# Editing a minibinder against a DUF448 domain-containing protein

The starting design is a 65-residue minibinder with three helices, set against a DUF448 domain-containing protein from Nocardiaceae. All structures and binding outcomes here are computed, and none has been measured.

Target sequence: MAAVEWTQAQRESSASLRAARVKSRSEPMRTCIGCRERELTVELLRIVAQETVVVPDPRHRLPGRGAWLHPASSCLSQAVRRRAFGRALRVSGHLDISALEHYVENRHEHS

Starting design: PPPSIEEAMEMALARGLKLPDDAEGALQIFDMVIEDHGVDTGSDAELSRAEREFRRRFRERKAAQ

A model of the two together, with the target as the first chain:
């Protein structure tokens, strides 16, 4: 009966789609330095220290050690409270996060 | 007493190898273990060597899976 062959073809197609989805999800996972949840990099904002300034790197183009953060005020606040930026970016002393704060605020306005 | 950096490395490798992460994602776990357990990482050069060794062990063991 066509139903049995139809079901097998549907299962084979589903397995192929899952395999393709896994390949397209070859993006690595990273941990948000604020909430410590693991996410695909497409869900996170990369940040980099340029001297004493924390700069958003949404296109992952800036060289150097990066860290990852949900672009949300709650995760930004958690990272500030935990003093996570300096350790994660290997920078001692005061860090200027104003550009990052502005980026996160503007992203919320467009959402 | 706090774990040594070698012990922290093995703790983080055990966690990272269970996940579908790459070496850089697993290195974040190493950072968290260091922070959470107060591990003495020594000089910047010593930490850099440990991070290179962590990546090497991760990739080697991941390939053996």
């Amino acid at each position: 009966m066509a139903a049995v062959e139809w079901t097998q073809a549907q299962r084979e197609s589903s397995a192929s789609l899952r395999a393709a989805r896994v390949k397209s999800r070859s993006e690595p996972m990273r941990t948000c330095i604020g909430c410590r949840e693991r996410e695909l990099t497409v869900e996170l904002l990369r940040i980099v220290a340029q001297e004493t300034v924390v700069v958003p790197d949404p296109r992952h183009r800036l060289p150097g050690r990066g860290a990852w953060l949900h672009p949300a005020s709650s995760c930004l606040s958690q990272a500030v409270r935990r003093r996570a930026f300096g350790r994660a970016l290997r920078v001692s002393g005061h860090l200027d996060i104003s550009a990052l704060e502005h980026y996160v605020e503007n992203r919320h306005e467009h959402s | 007493p706090p774990p040594s950096i070698e012990e922290a490395m093995e703790m983080a490798l055990a966690r990272g190898l269970k996940l579908p992460d790459d070496a850089e994602g697993a290195l974040q776990i190493f950072d968290m273990v260091i922070e959470d357990h107060g591990v003495d990482t020594g000089s910047d050069a010593e930490l850099s060597r440990a991070e290179r060794e962590f990546r090497r062990r991760f990739r080697e063991r991941k390939a053996a899976q």

The binder faces an arginine-rich surface. In the loop before helix 2, L19 rests against target R38, while D21 and D22 form salt bridges with target R38 and R30, respectively. On helix 2, Q28 lies against target R30 and T31 and hydrogen-bonds to the latter's backbone, and M32 touches target T31 and R36. Three acids on this helix add salt bridges: D31 with target R65 and R90, E35 with target R36 and R82, and D36 with target R36. From helix 3, L47 leans on target R90, and E51 pairs with target R65 and R90.

Step 1. The edits are D to M at position 44 and E to T at position 51. For binding to the target, they are predicted to be strongly detrimental. On helix 3, D44 has no lasting contact, whereas E51 bridges target R65 and R90. Losing that charge may matter, but the variant has no reliable placement, so neither edit can be singled out. The starting design remains the current lead.

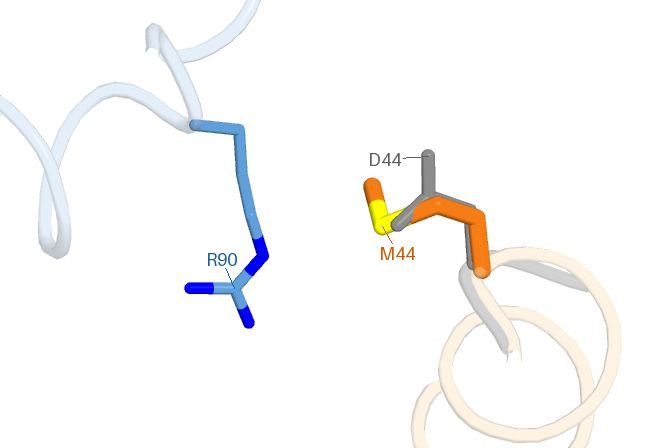
D to M at position 44, overlaid on the earlier pose near target R90, with the old side chain gray, the new one orange and the target residue blue. Here and below, any dashes link polar atoms that lie close in one sampled model; the description keeps to bonds found in a majority of the models.

Step 2. The variant with D to M at position 44 and R to V at position 55 is expected to gain affinity. M44 only grazes target R90, and position 55, also on helix 3, makes no steady contact before or after. Elsewhere, binder E24 gains packing and a salt bridge with target R30, plus a hydrogen bond to target W68, so the benefit may be indirect. Both edits are carried forward.

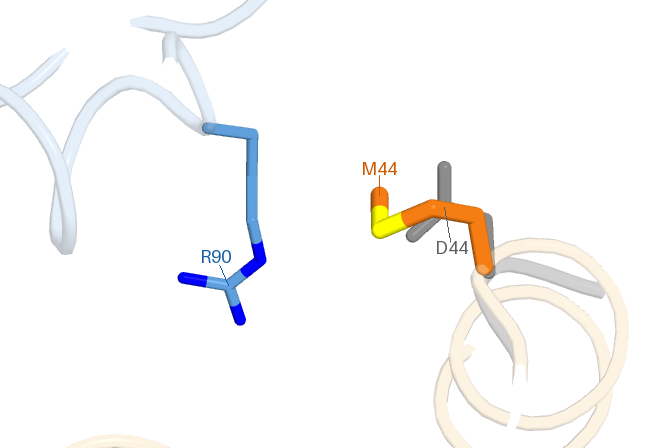
D to M at position 44, beside target R90.

Step 3. Here D to S at position 22 and G to Y at position 25 sharply lower predicted binding. Serine cannot keep the loop's salt bridge to target R30. G25, on helix 2, brushes target M29 and R30, where a tyrosine ring may lack room. With no dependable bound structure, both explanations are tentative, and the edits are dropped.

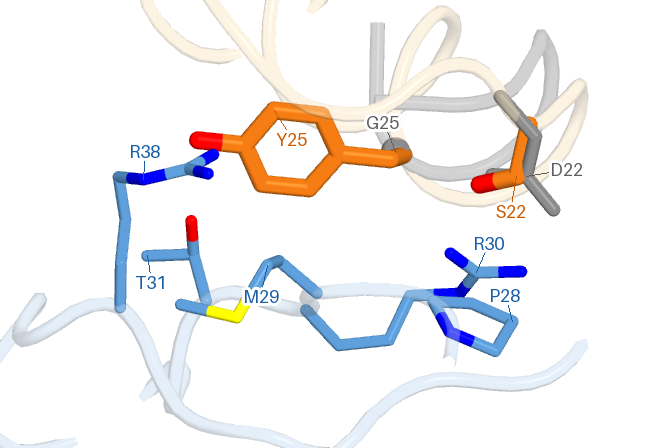
G to Y at position 25 and D to S at position 22, overlaid on the earlier pose near target M29, R30 and R38.

Step 4. With L to Y at position 19 and E to D at position 24, the modelled bond with the target is much weaker than in the current lead. Tyrosine adds bulk where L19 meets target R38, and aspartate shortens the acid that reaches target R30 and W68. Either could disturb the fit, although the new contacts are uncertain. Neither edit is kept.

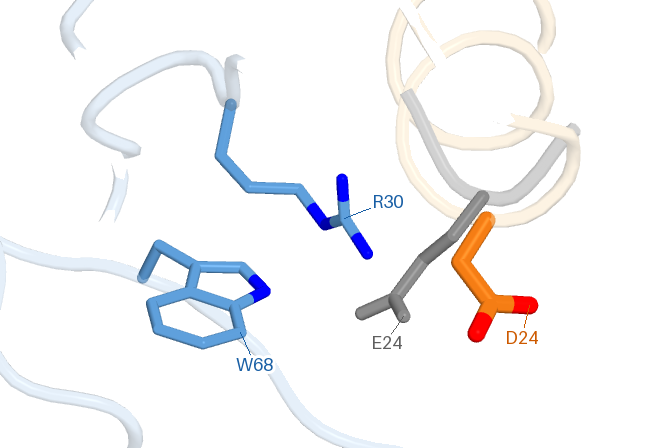
E to D at position 24, with target R30 and W68.

Step 5. When K to Q at position 18 and E to D at position 35 are applied, contact with the target is expected to weaken greatly. K18, on helix 1, has no steady partner, but E35 in the current lead bridges target R36, R82 and R87. Aspartate is one methylene shorter and may not span that cluster. The variant cannot be placed reliably and is set aside.

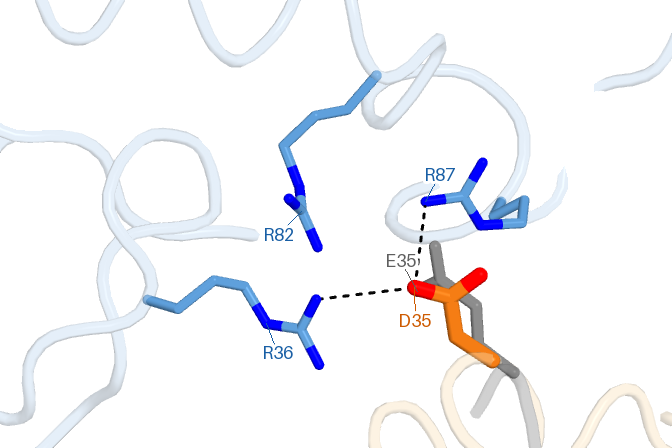
E to D at position 35, among target R36, R82 and R87.

Step 6. For predicted binding, D to E at position 21 together with D to P at position 31 is highly detrimental. The first edit keeps the charge facing target R38. The second removes a salt bridge to target R90 and puts proline, which lacks a backbone amide hydrogen, inside helix 2. That seems the likelier cause, though no trustworthy pose confirms it. The current lead stands.

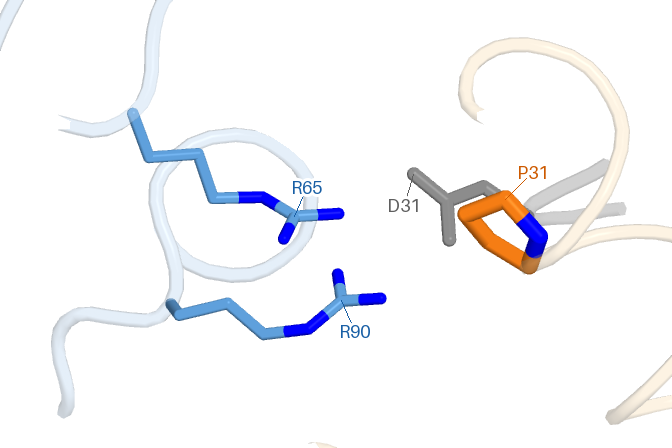
D to P at position 31, overlaid on the earlier pose near target R65 and R90.

Step 7. The variant with K to Q at position 18 and Q to N at position 28 is predicted to lose much of its affinity. Position 18 stays without a partner. Q28 fits against target R30 and T31 and bonds to the T31 backbone, whereas the shorter N28 merely skims these residues and target W68. The amide's reach therefore appears important. Both edits are discarded.

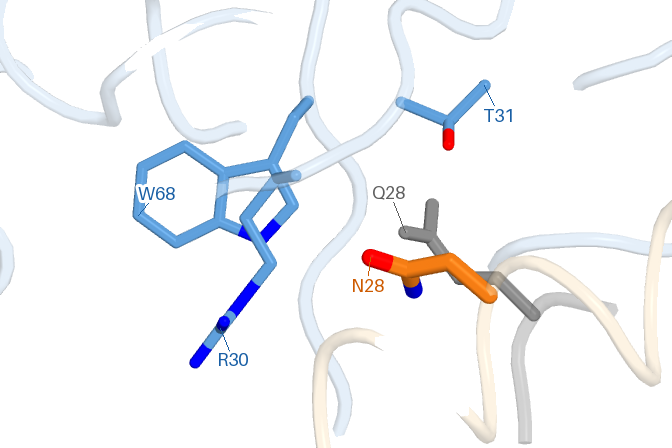
Q to N at position 28, with target R30, T31 and W68.

Step 8. Here G to A at position 16 and E to I at position 24 raise computed binding. I24 still lies against target R30, but gives up the salt bridge to it and the hydrogen bond to target W68. Nonpolar contact with arginine's long side chain may be enough at this spot. A16 makes no steady contact, though alanine could stabilize helix 1. The pair enters the current lead.

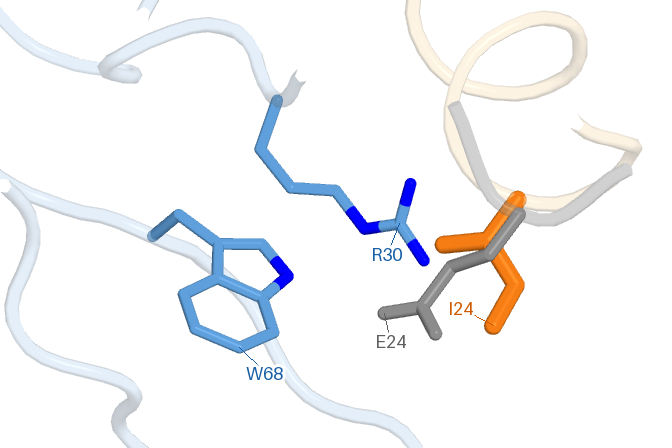
E to I at position 24, with target R30 and W68.

Step 9. With L to E at position 27 and F to Y at position 58, the predicted bond with the target is stronger than in the current lead. On helix 2, L27 has no regular partner, while E27 forms a salt bridge with target R65. Binder D31 also gains contact with target R87. Position 58, on helix 3, stays unengaged, so the new charge pair is the plausible, though unisolated, cause. Both edits are kept.

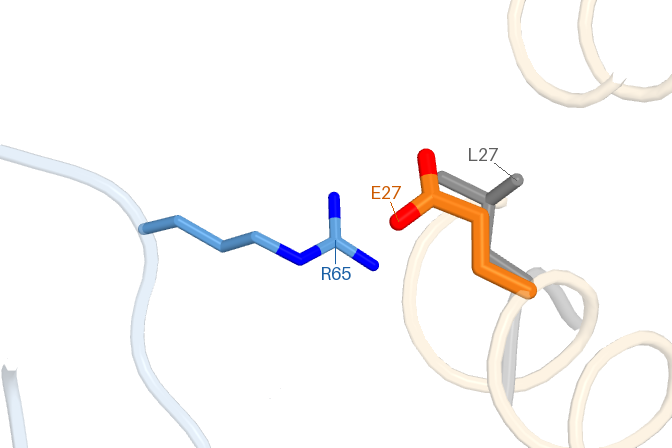
L to E at position 27, beside target R65.

Step 10. When D to E at position 21 and E to D at position 35 are applied, modelled binding weakens greatly. E21 preserves the loop's salt bridge to target R38. E35 by now pairs only with target R82, and D35 switches to target R87. This suggests that one arginine partner cannot simply replace another. The current lead is unchanged.

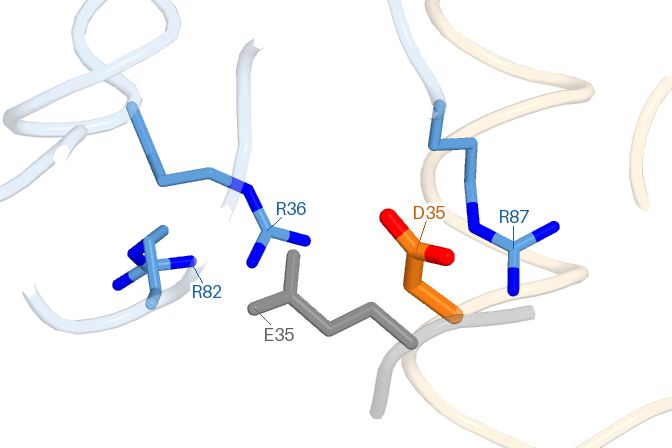
E to D at position 35, with target R36, R82 and R87.

Step 11. For binding to the target, D to Y at position 31 with S to E at position 48 is predicted to be very detrimental. D31 touches target R87 and pairs with target R90, which S48 on helix 3 only brushes. Trading a small acid for a large neutral ring could spoil both charge and fit. No reliable pose emerges, and the edits are dropped.

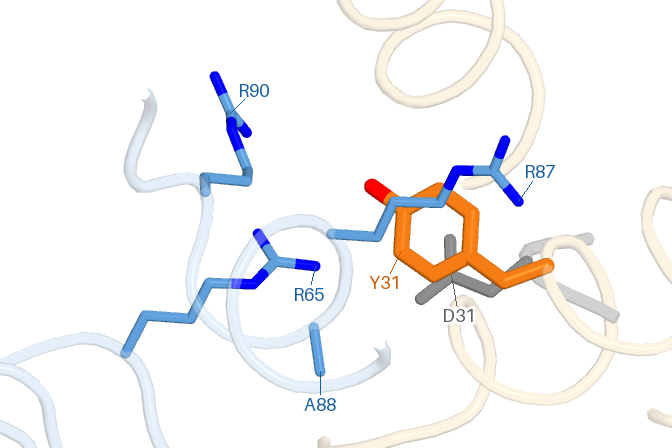
D to Y at position 31, near target R65, R87, A88 and R90.

Step 12. The variant with Q to N at position 28 and A to K at position 45 is expected to lose affinity heavily. Its placement is uncertain, but shortening Q28 again may cost the hydrogen bond to target T31. A45, on helix 3, has no steady contact, though lysine there adds positive charge to a binder facing arginines. Neither edit is retained.

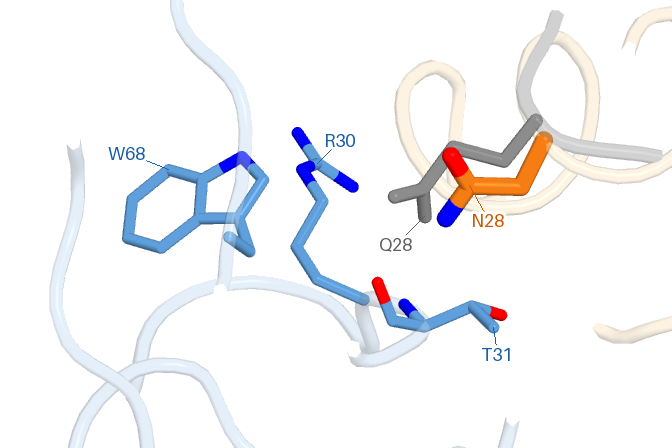
Q to N at position 28, overlaid on the earlier pose near target R30, T31 and W68.

Step 13. Here I to D at position 24 and E to D at position 35 lower predicted binding by a wide margin. D24 exchanges packing against target R30 for a salt bridge with it. D35 loses target R82, instead pairing with target R36 and R87 and resting against the latter. The new salt bridges apparently fail to compensate for what is lost, and the current lead stays.

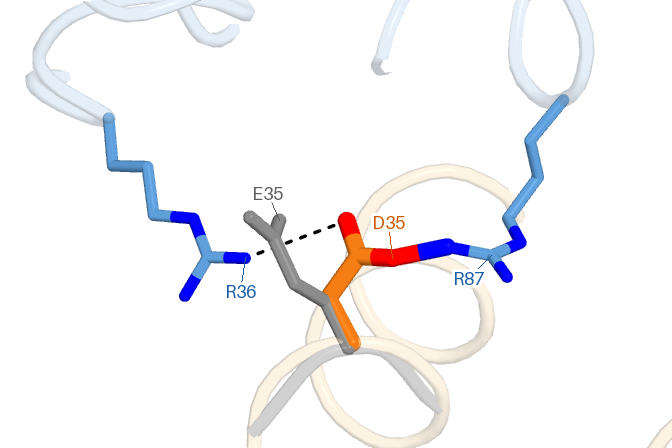
E to D at position 35, near target R36 and R87, with the old binder overlaid on the new pose.

Step 14. With D to Q at position 31 and E to W at position 51, the computed bond with the target is far weaker than in the current lead. Both acids pair with target R90, and E51 also reaches target R65. Neutralizing them together may leave that patch unmatched, and tryptophan may crowd it. The variant has no dependable placement and is discarded.

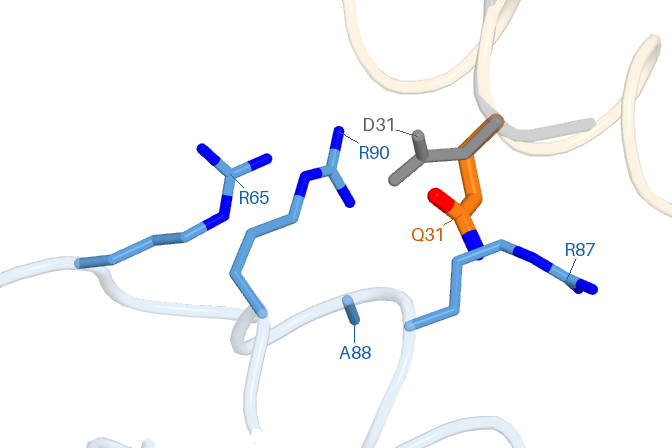
D to Q at position 31, overlaid on the earlier pose near target R65, R87 and R90.

Step 15. When D to G at position 21 and E to K at position 35 are applied, contact with the target is predicted to weaken severely. The edits remove the acids paired with target R38 and R82, and lysine would face like charges. Repulsion is a reasonable inference, although the new arrangement is unresolved. The current lead holds.

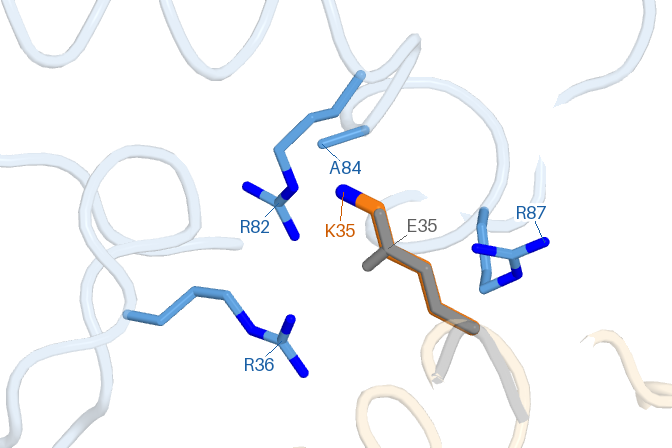
E to K at position 35, overlaid on the earlier pose near target R36, R82 and R87.

Step 16. For modelled binding, Q to S at position 28 with M to D at position 32 is strongly detrimental. Serine is probably too short to reach the backbone of target T31, and aspartate lacks the nonpolar length that M32 lays against target T31 and R36. Without a credible pose, these remain conjectures. Both edits are left behind.

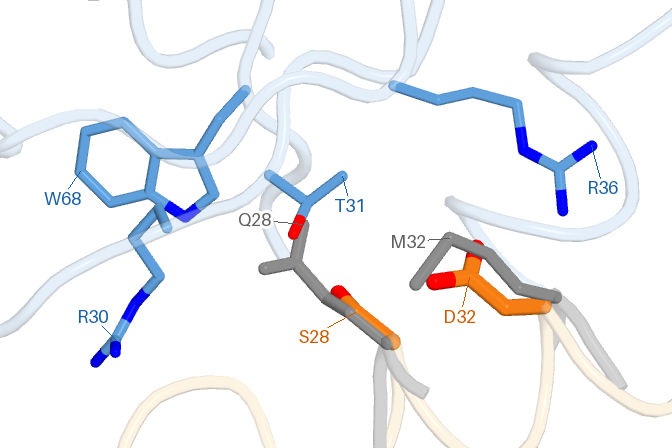
Q to S at position 28 and M to D at position 32, overlaid on the earlier pose near target R30, T31 and R36.

Step 17. The variant with L to E at position 19 and E to T at position 51 is predicted to gain affinity. L19 by now only grazes target R38, whereas E19 forms a salt bridge with it. T51 gives up the bridges to target R65 and R90 but nestles against the latter and hydrogen-bonds to it. Binder D31 loses its contact with target R87, as does M32 with target T31. The same threonine accompanies a large loss in step 1, but E27 now covers target R65, which may make E51 dispensable. Both edits are kept.

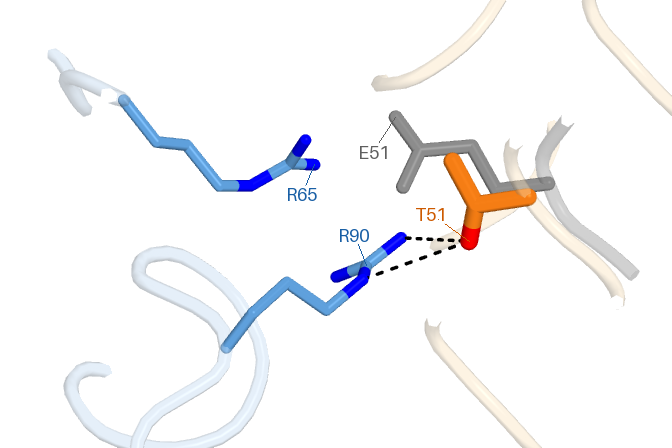
E to T at position 51, with target R65 and R90.

The design from step 17 is the best overall, with predicted binding far better than at the start. It carries A16, E19, I24, E27, M44, T51, V55 and Y58.

Final design: PPPSIEEAMEMALARALKEPDDAIGAEQIFDMVIEDHGVDTGSMAELSRATREFVRRYRERKAAQ

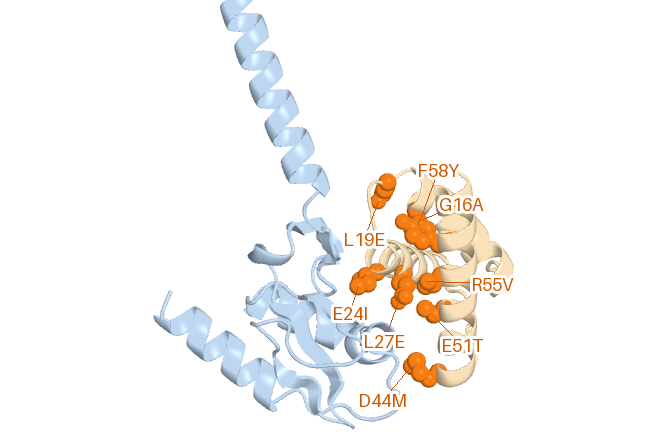
The whole final complex, with the target pale blue, the binder pale orange and side chains that differ from the start as orange spheres.

The predictions favor a binder that meets this target's arginines with well-placed acids. In the loop, E19 and D21 pair with target R38, and D22 with target R30. Along helix 2, E27, D31, E35 and D36 pair with target R65, R90, R82 and R36, respectively. Glutamine at position 28 supplies the reach for the backbone of target T31.

They also favor nonpolar side chains among those charges: I24 against target R30, M32 against target R36, I34 against target R87, L47 against target R90, and M44 across target R90, V91 and S92. A small polar threonine suits position 51 in this final setting.

The predictions argue against shortening Q28 or E35, removing the acid at position 31, placing aspartate at 24 or 32, adding bulk at 25, or putting a positive charge at 35. Because the edits come in pairs, these cautions are inferences, best supported at positions 28, 31 and 35, where large predicted losses recur alongside different partner edits.